# Nanobody substitutions against a Novosphingobium DUF1330 protein

The target is a DUF1330 domain-containing protein from Novosphingobium.

Target sequence: MASYVLSMMNKHDLAKYGEYMAQGFVSLEGLPFEVVVGENLETLEGTAPGSSVVLMKFPDKDAAMKWYRSEAYQKAIPIRHQAAETIFAVHFTDDQ

Starting nanobody, numbered sequentially along the chain: EVQLVESGGGLVQAGGFLRLSCELRGSTFDGAFVAWFRQAPGKEREFVAGMLLGPIDVEFVKGRFTISRDNAKSTVYLQMSSLKPEDTAIYFCARGRRGRMTFLAETFKYWGRGTQVTVSS

The predicted pose of the binder on its target:
């Protein structure tokens, strides 16, 4: 059962966003994860409230929450907020 | 066609230093996610370090090794220091698609042939 973290944002400082990514990477050490980044979104239906989307996949909820709640990631969050306006960040599972 | 050519492997004493090179051919560097993996006998390939190449490079490093690049030569380096016998493995360079980053070996399409690193005690 995989866990996902989906976020949408508007990035306004790419250099600072790079700092966020580098700072937060330590929290992912030893975790099998995958990140898909979407930019230059094409709206097919409705209104997209942001211009960047990030989908992360983890093997389970414990891994996703361990990452999100880690000291390394929590220290990186203020840097992300300086670099981008967060529209949302949510967790879900593919539990049937 | 995208090609990855590793070099710089060899035999080195414990505590030593080695720099691996990965030359990227047949594509632009911008937007690529380049990663180093290693595989010891009987084990799965494991992520060592990665770099998202772009206007600003972002490094993804686990442990003692570092990663860098030289745009003039279209080359990404893995700088290995304080080497231990446990670091003995075949080291592979891999390239991912723009907009996708991962530590999972099975998601990479483009691989080099690998370079052997042997660390003697």
């Amino acid at each position: 059962m995989a866990s996902y973290v989906l976020s949408m944002m508007n990035k306004h400082d790419l250099a600072k966003y790079g700092e966020y990514m580098a700072q937060g990477f330590v929290s992912l050490e030893g975790l099998p994860f995958e990140v898909v980044v979407g930019e230059n979104l094409e709206t097919l239906e409705g209104t997209a409230p942001g211009s960047s989307v990030v989908l992360m996949k983890f093997p389970d909820k414990d891994a996703a929450m361990k990452w999100y709640r880690s000291e390394a990631y929590q220290k990186a969050i203020p840097i992300r907020h300086q670099a981008a306006e967060t529209i949302f960040a949510v967790h879900f599972t593919d539990d049937q | 066609e995208v090609q990855l050519v590793e070099s710089g492997g060899g035999l080195v004493q414990a505590g030593g230093f080695l720099r691996l090179s990965c030359e990227l051919r047949g594509s632009t560097f911008d937007g690529a996610f380049v990663a180093w993996f290693r595989q010891a006998p009987g084990k799965e390939r494991e992520f060592v370090a990665g770099m998202l190449l772009g206007p600003i490079d972002v490094e993804f490093v686990k442990g003692r090794f570092t990663i860098s690049r030289d745009n003039a030569k279209s080359t990404v380096y893995l700088q290995m220091s304080s080497l231990k016998p446990e670091d003995t493995a075949i080291y592979f360079c891999a390239r991912g698609r723009r907009g996708r980053m991962t530590f999972l070996a099975e998601t990479f399409k483009y691989w080099g042939r690998g370079t052997q690193v042997t660390v003697s005690s």

Every structure and effect described here is a computed prediction, not a measurement.

## Round 1: G99R

G99, in the binder's CDR3, makes a backbone-to-backbone hydrogen bond with target V37. Replacing it with arginine is predicted to be neutral, so the starting design remains the baseline.

R99 keeps the hydrogen bond, while binder V58 loses contact with target M21. A bond between main chains needs no particular side chain, which may explain the tolerance.

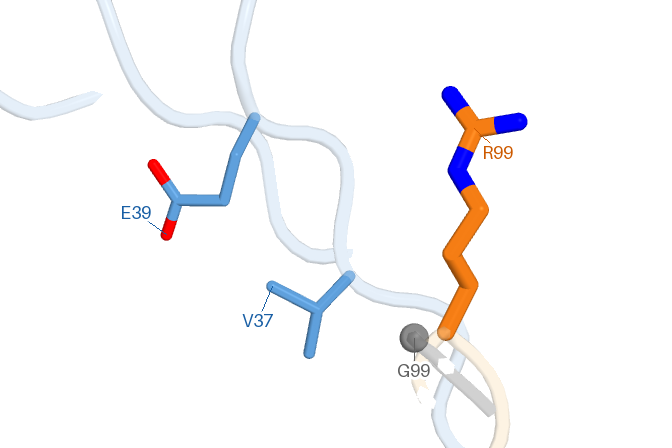
G99R near target V37 and E39, with the old side chain in gray, the new one in orange and target residues in blue. These views use one predicted model apiece and draw its polar contacts as dashes; the description keeps to bonds found in a majority of the models.

## Round 2: P55A

Alanine replaces P55, a CDR2 residue with no consistent contact with the target. The variant scores level with the baseline and is not kept.

A55 makes no lasting contact either. Binder K62 gains a salt bridge with target E29, without evident benefit.

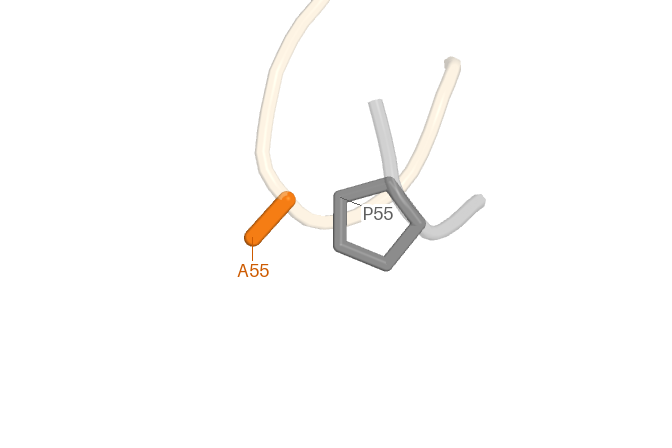
P55A, with no target residue near enough to be drawn.

## Round 3: T102Y/F103V

Two CDR3 neighbors change together: T102, which grazes target F33 and E34, and F103, which rests against target F25 and F33. The pair is predicted to bind worse and is dropped.

The variant cannot be placed reliably on the target, so its contacts are unknown. Added bulk at 102 or lost hydrophobic surface at 103 could be responsible.

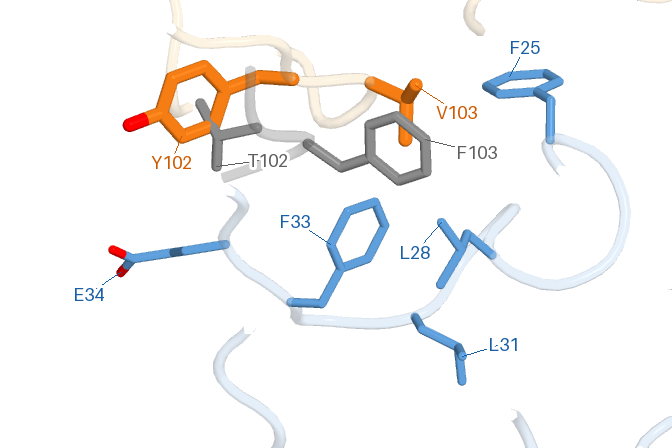
T102Y/F103V with target F25, L28, L31, F33 and E34.

## Round 4: L52S/R100K

L52 in CDR2 only brushes target M21, whereas R100 in CDR3 forms a salt bridge with target E34 and lies against V36. Changing them to serine and lysine leaves predicted binding about the same, and the baseline stands.

S52 has no persistent partner, and K100 only skims target E34, V35 and V36. A new salt bridge between binder K62 and target E29 may offset the lost one, or the original may contribute little.

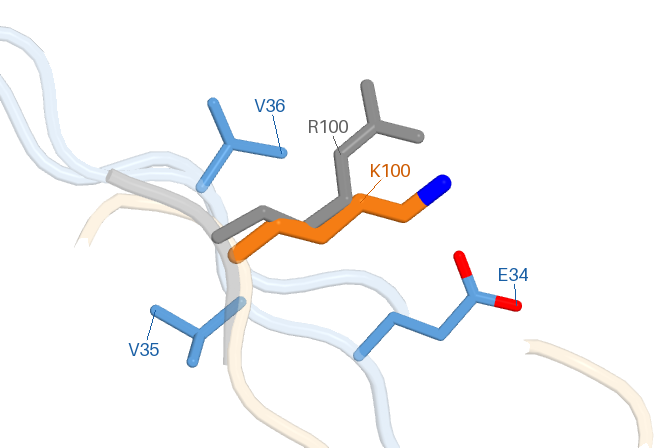
R100K beside target E34, V35 and V36.

## Round 5: T102L

Binder T102, in light contact with target F33 and E34, now changes alone, to leucine. The result is expected to be a weaker binder, so threonine stays.

No dependable binding arrangement emerges. Leucine is larger than threonine and lacks its hydroxyl, and either difference could matter. This also suggests that the tyrosine at 102 contributes to the loss in round 3.

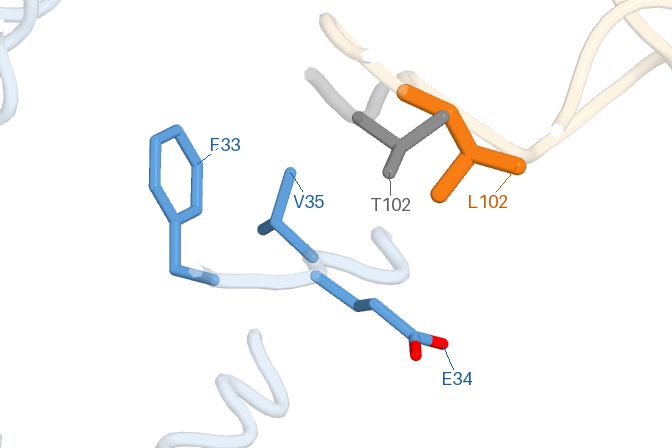
T102L beside target F33, E34 and V35.

## Round 6: F103L/L104I

In CDR3, F103 contacts target F25 and F33, and L104 sits against target P32. Substituting leucine and isoleucine, respectively, is predicted to be neutral, and neither is carried forward.

L103 reaches both target phenylalanines, while I104 touches F33 as well as P32. This hydrophobic patch apparently does not require an aromatic ring from the binder.

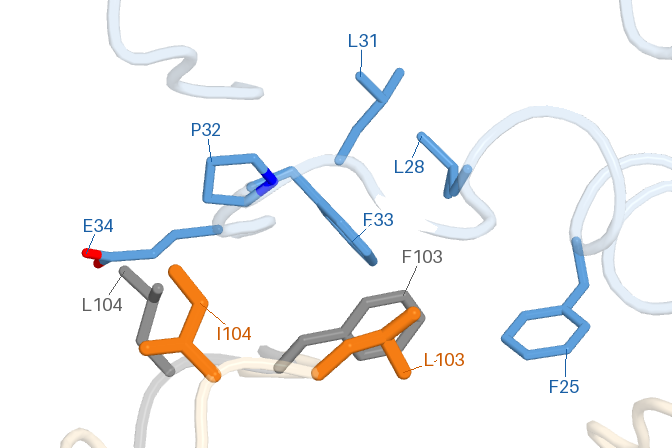
F103L/L104I among target residues including F25, P32 and F33.

## Round 7: M101I/F103L

This round pairs isoleucine at 101 with leucine at 103. In CDR3, M101 lies against target M21 and V35 and shares a backbone hydrogen bond with V35, while F103 meets target F25 and F33. The variant scores about the same as the baseline, which is retained.

I101 preserves the hydrogen bond but loses methionine's packing, and L103 again contacts both phenylalanines. In this combination, the methionine's side-chain contacts seem dispensable.

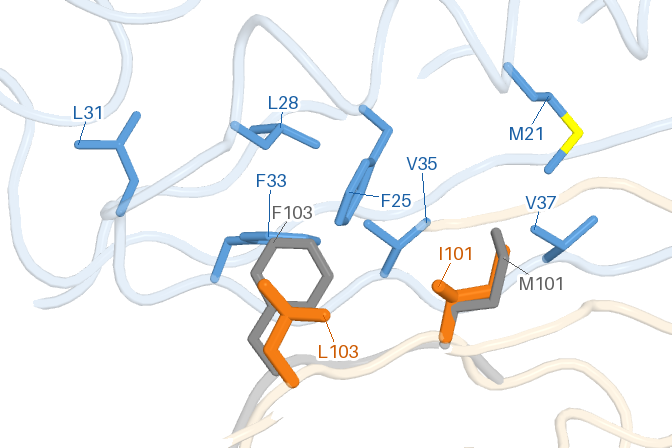
M101I/F103L among target residues including M21, F25, F33 and V35.

## Round 8: T107K

T107, further along CDR3, only just reaches target E34. With lysine in its place, the design is predicted to bind better and becomes the baseline.

K107 lies along target E34 and forms a salt bridge with it. The likely advantage is a long, positively charged side chain that can pair with the carboxylate. Elsewhere, binder F60 gains contact with target A22, and target F25 gains binder M101 as a partner while losing binder F47.

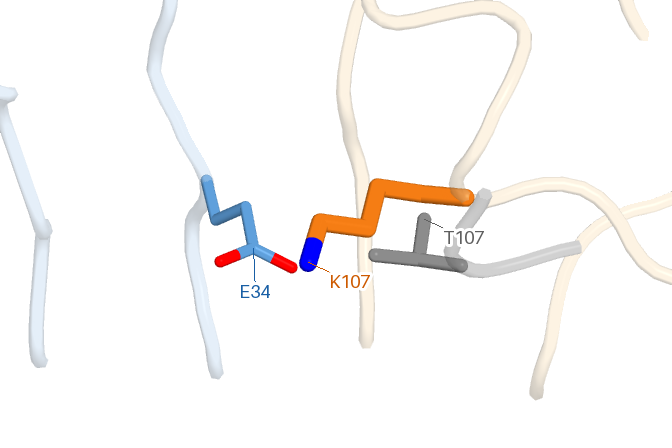
T107K beside target E34.

## Round 9: I56V

I56 in CDR2 rests on the target's helical residues L14 and A15. Shortening it to valine makes no clear difference to predicted binding, and isoleucine stays.

V56 keeps only the contact with A15, and binder M101 loses its contact with target F25. Neither lost contact appears to matter much.

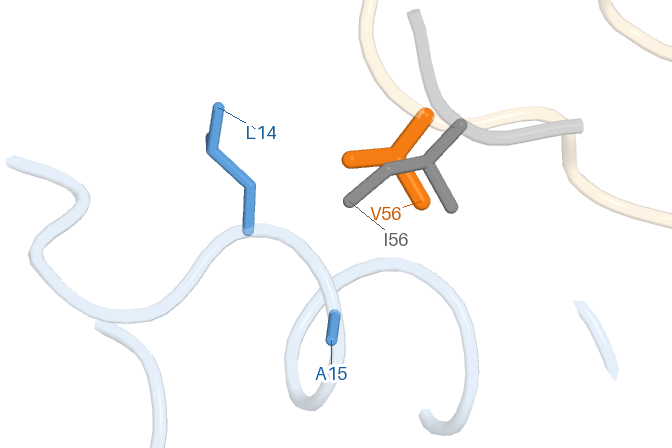
I56V beside target L14 and A15.

## Round 10: V58D/L104T

Aspartate replaces V58, which in CDR2 fits against target G18, M21 and A22, and threonine replaces L104, the partner of target P32. The combination scores below the baseline and is discarded.

The modelled complex is too uncertain to read contacts from. Both substitutions put polar groups where nonpolar surfaces meet, and burying a charged aspartate is usually costly, but their effects cannot be separated here.

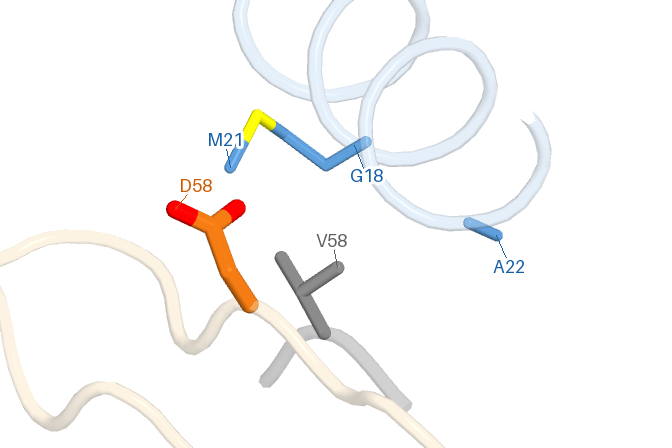
V58D beside target G18, M21 and A22.

## Round 11: M101V

In the current baseline, binder M101 touches target F25 and keeps its backbone hydrogen bond with target V35. Valine here is predicted to be strongly deleterious, so methionine remains.

The variant has no reliable position on the target. Branching near the backbone is an unlikely explanation by itself, since isoleucine shares it and is tolerated in round 7. Valine may be too small, although the isoleucine result comes with F103L and an earlier baseline.

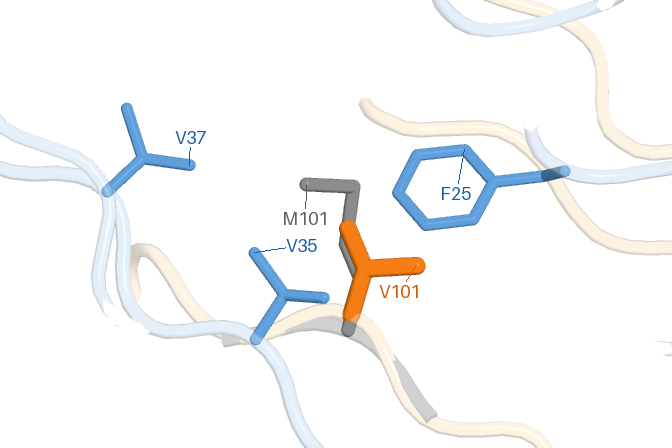
M101V with target F25, V35 and V37.

## Round 12: G96L

Leucine replaces G96, a CDR3 residue without a stable target contact. The design scores above the baseline, and G96L is carried forward.

L96 does not engage the target either, and two contacts disappear: binder F60 with target A22, and binder R100 with target V36. The contacts therefore do not explain the gain. One possibility is that replacing a flexible glycine steadies the loop.

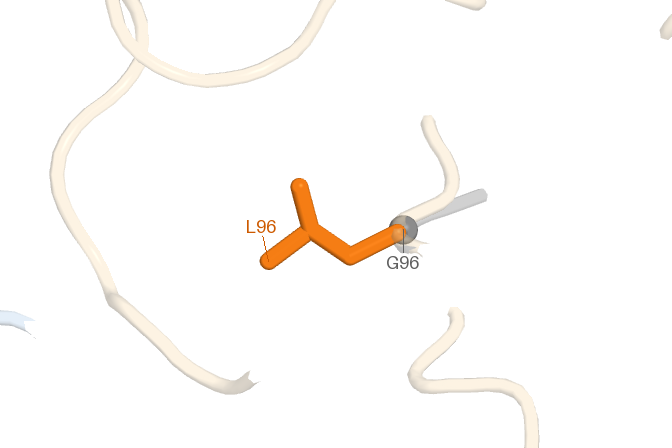
G96L, with no target residue close enough to show.

## Round 13: R100Y

By now, binder R100 makes only glancing contact with target V35 and V36. Tyrosine at this position is predicted to be beneficial and joins the baseline.

Y100 lies against target E34 and forms a hydrogen bond with it. With binder K107 already supplying a positive charge there, a rigid ring bearing a hydroxyl may be more useful than a loosely engaged arginine.

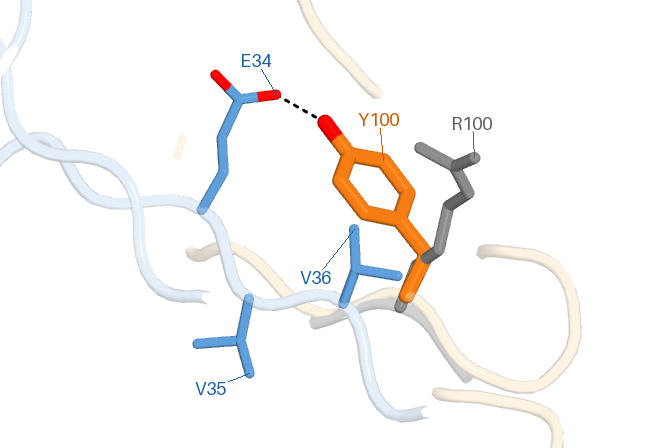
R100Y beside target E34, V35 and V36.

## Round 14: A32V/F103P

A32 in CDR1, which has no regular target partner, becomes valine, while binder F103, against target F25 and F33, becomes proline. This variant is expected to be a stronger binder and takes over as the baseline.

V32 remains without steady contacts, P103 keeps only target F33, and binder M101 regains target M21. Proline may hold CDR3 in a suitable shape, or valine may improve packing within the nanobody. Neither is tested alone, so the gain belongs to the pair.

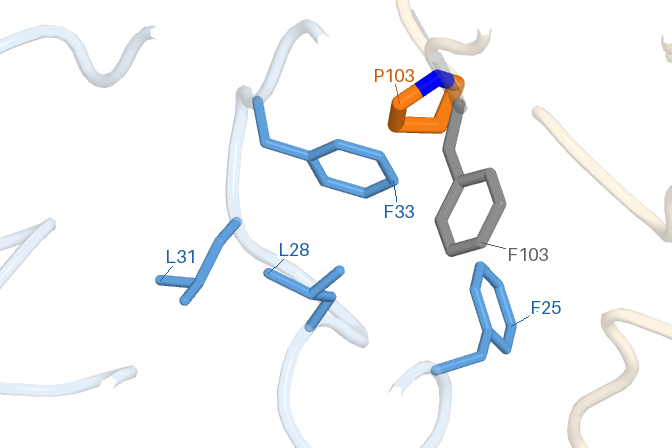
F103P with target F25, L28, L31 and F33.

## Round 15: Y100W

Binder Y100 now contacts target E34 and V36 and has a hydrogen bond to E34. Exchanging it for tryptophan gives a design predicted to bind worse, so tyrosine is kept.

W100 retains V36 but loses both interactions with E34. An aromatic ring alone seems insufficient, and tyrosine's shape and hydroxyl probably suit the glutamate better.

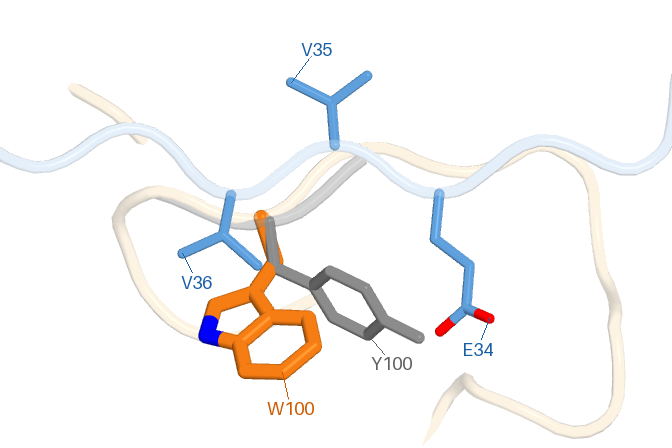
Y100W beside target E34, V35 and V36.

## Round 16: T102W

At this stage, binder T102 forms a hydrogen bond to the backbone of target F33 and leans on target E34. A tryptophan here scores far below the baseline and is rejected.

The prediction gives no trustworthy arrangement of the complex. Like tyrosine and leucine before it, tryptophan is larger than threonine and cannot place a hydroxyl close to the main chain. The position probably needs a small polar residue.

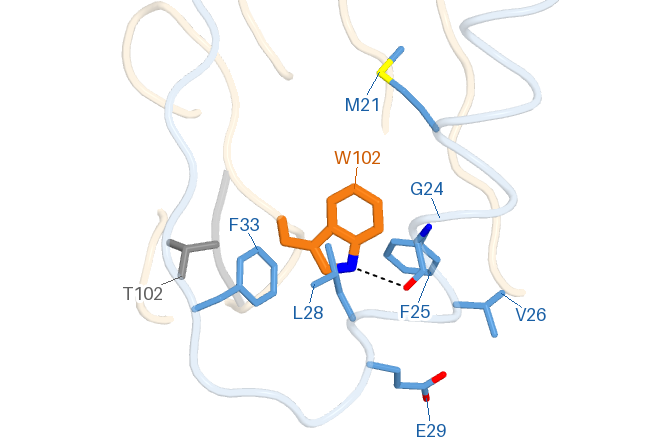
T102W among target residues including M21, F25, L28 and F33.

## Round 17: P103W

Tryptophan replaces binder P103, whose packing partner is target F33. The substitution is predicted to be deleterious, and proline stays.

W103 reaches target F25, L28, E29 and F33 and forms a hydrogen bond to the backbone of target L31. However, binder M101 loses its packing against target M21 and V35. The large ring may make its contacts at the expense of the rest of the loop, so a well-connected side chain need not mean a better interface.

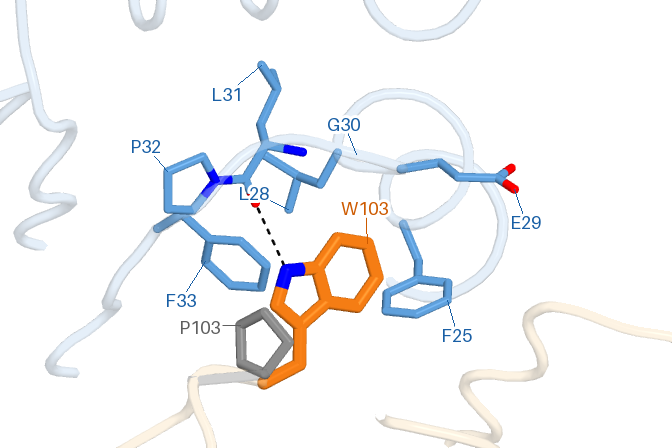
P103W among target residues including F25, L28, E29, L31 and F33.

## The final design: A32V/G96L/R100Y/F103P/T107K

The best design overall is the baseline set in round 14. It is predicted to bind far better than the starting nanobody, and its interface is modelled with confidence.

Final sequence: EVQLVESGGGLVQAGGFLRLSCELRGSTFDGVFVAWFRQAPGKEREFVAGMLLGPIDVEFVKGRFTISRDNAKSTVYLQMSSLKPEDTAIYFCARLRRGYMTPLAEKFKYWGRGTQVTVSS

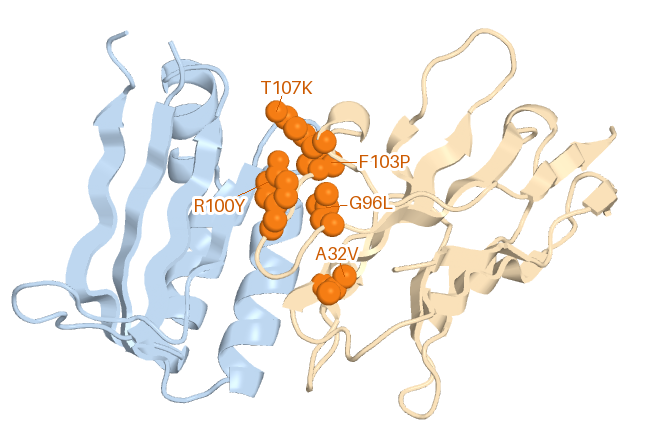
The whole final complex, with the target in pale blue, the binder in pale orange and the side chains that differ from the start as orange spheres.

## What this target wants from a binder

The predictions favor a CDR3 that runs along the target strand from E34 to V37, with binder G99 and M101 making backbone hydrogen bonds to target V37 and V35. Two individually beneficial substitutions converge on target E34: lysine at 107 supplies a salt bridge, and tyrosine at 100 supplies packing and a hydrogen bond. A small threonine is preferred at 102, where it bonds to the backbone of target F33. Methionine suits 101, against target M21 and V35.

Around this strand, the favored contacts are mostly hydrophobic. Binder L52, I56 and V58 cover the target's helical surface at A15, G18, M21 and A22, while framework F47 and F60 meet target F25. Binder P103 and L104 rest on target F33 and P32. Proline at 103 is favored in combination with valine at 32, and leucine at 96 helps without any steady target contact.

The predictions argue against larger residues at 102, valine at 101, tryptophan at 100 or 103, and the polar pair V58D/L104T.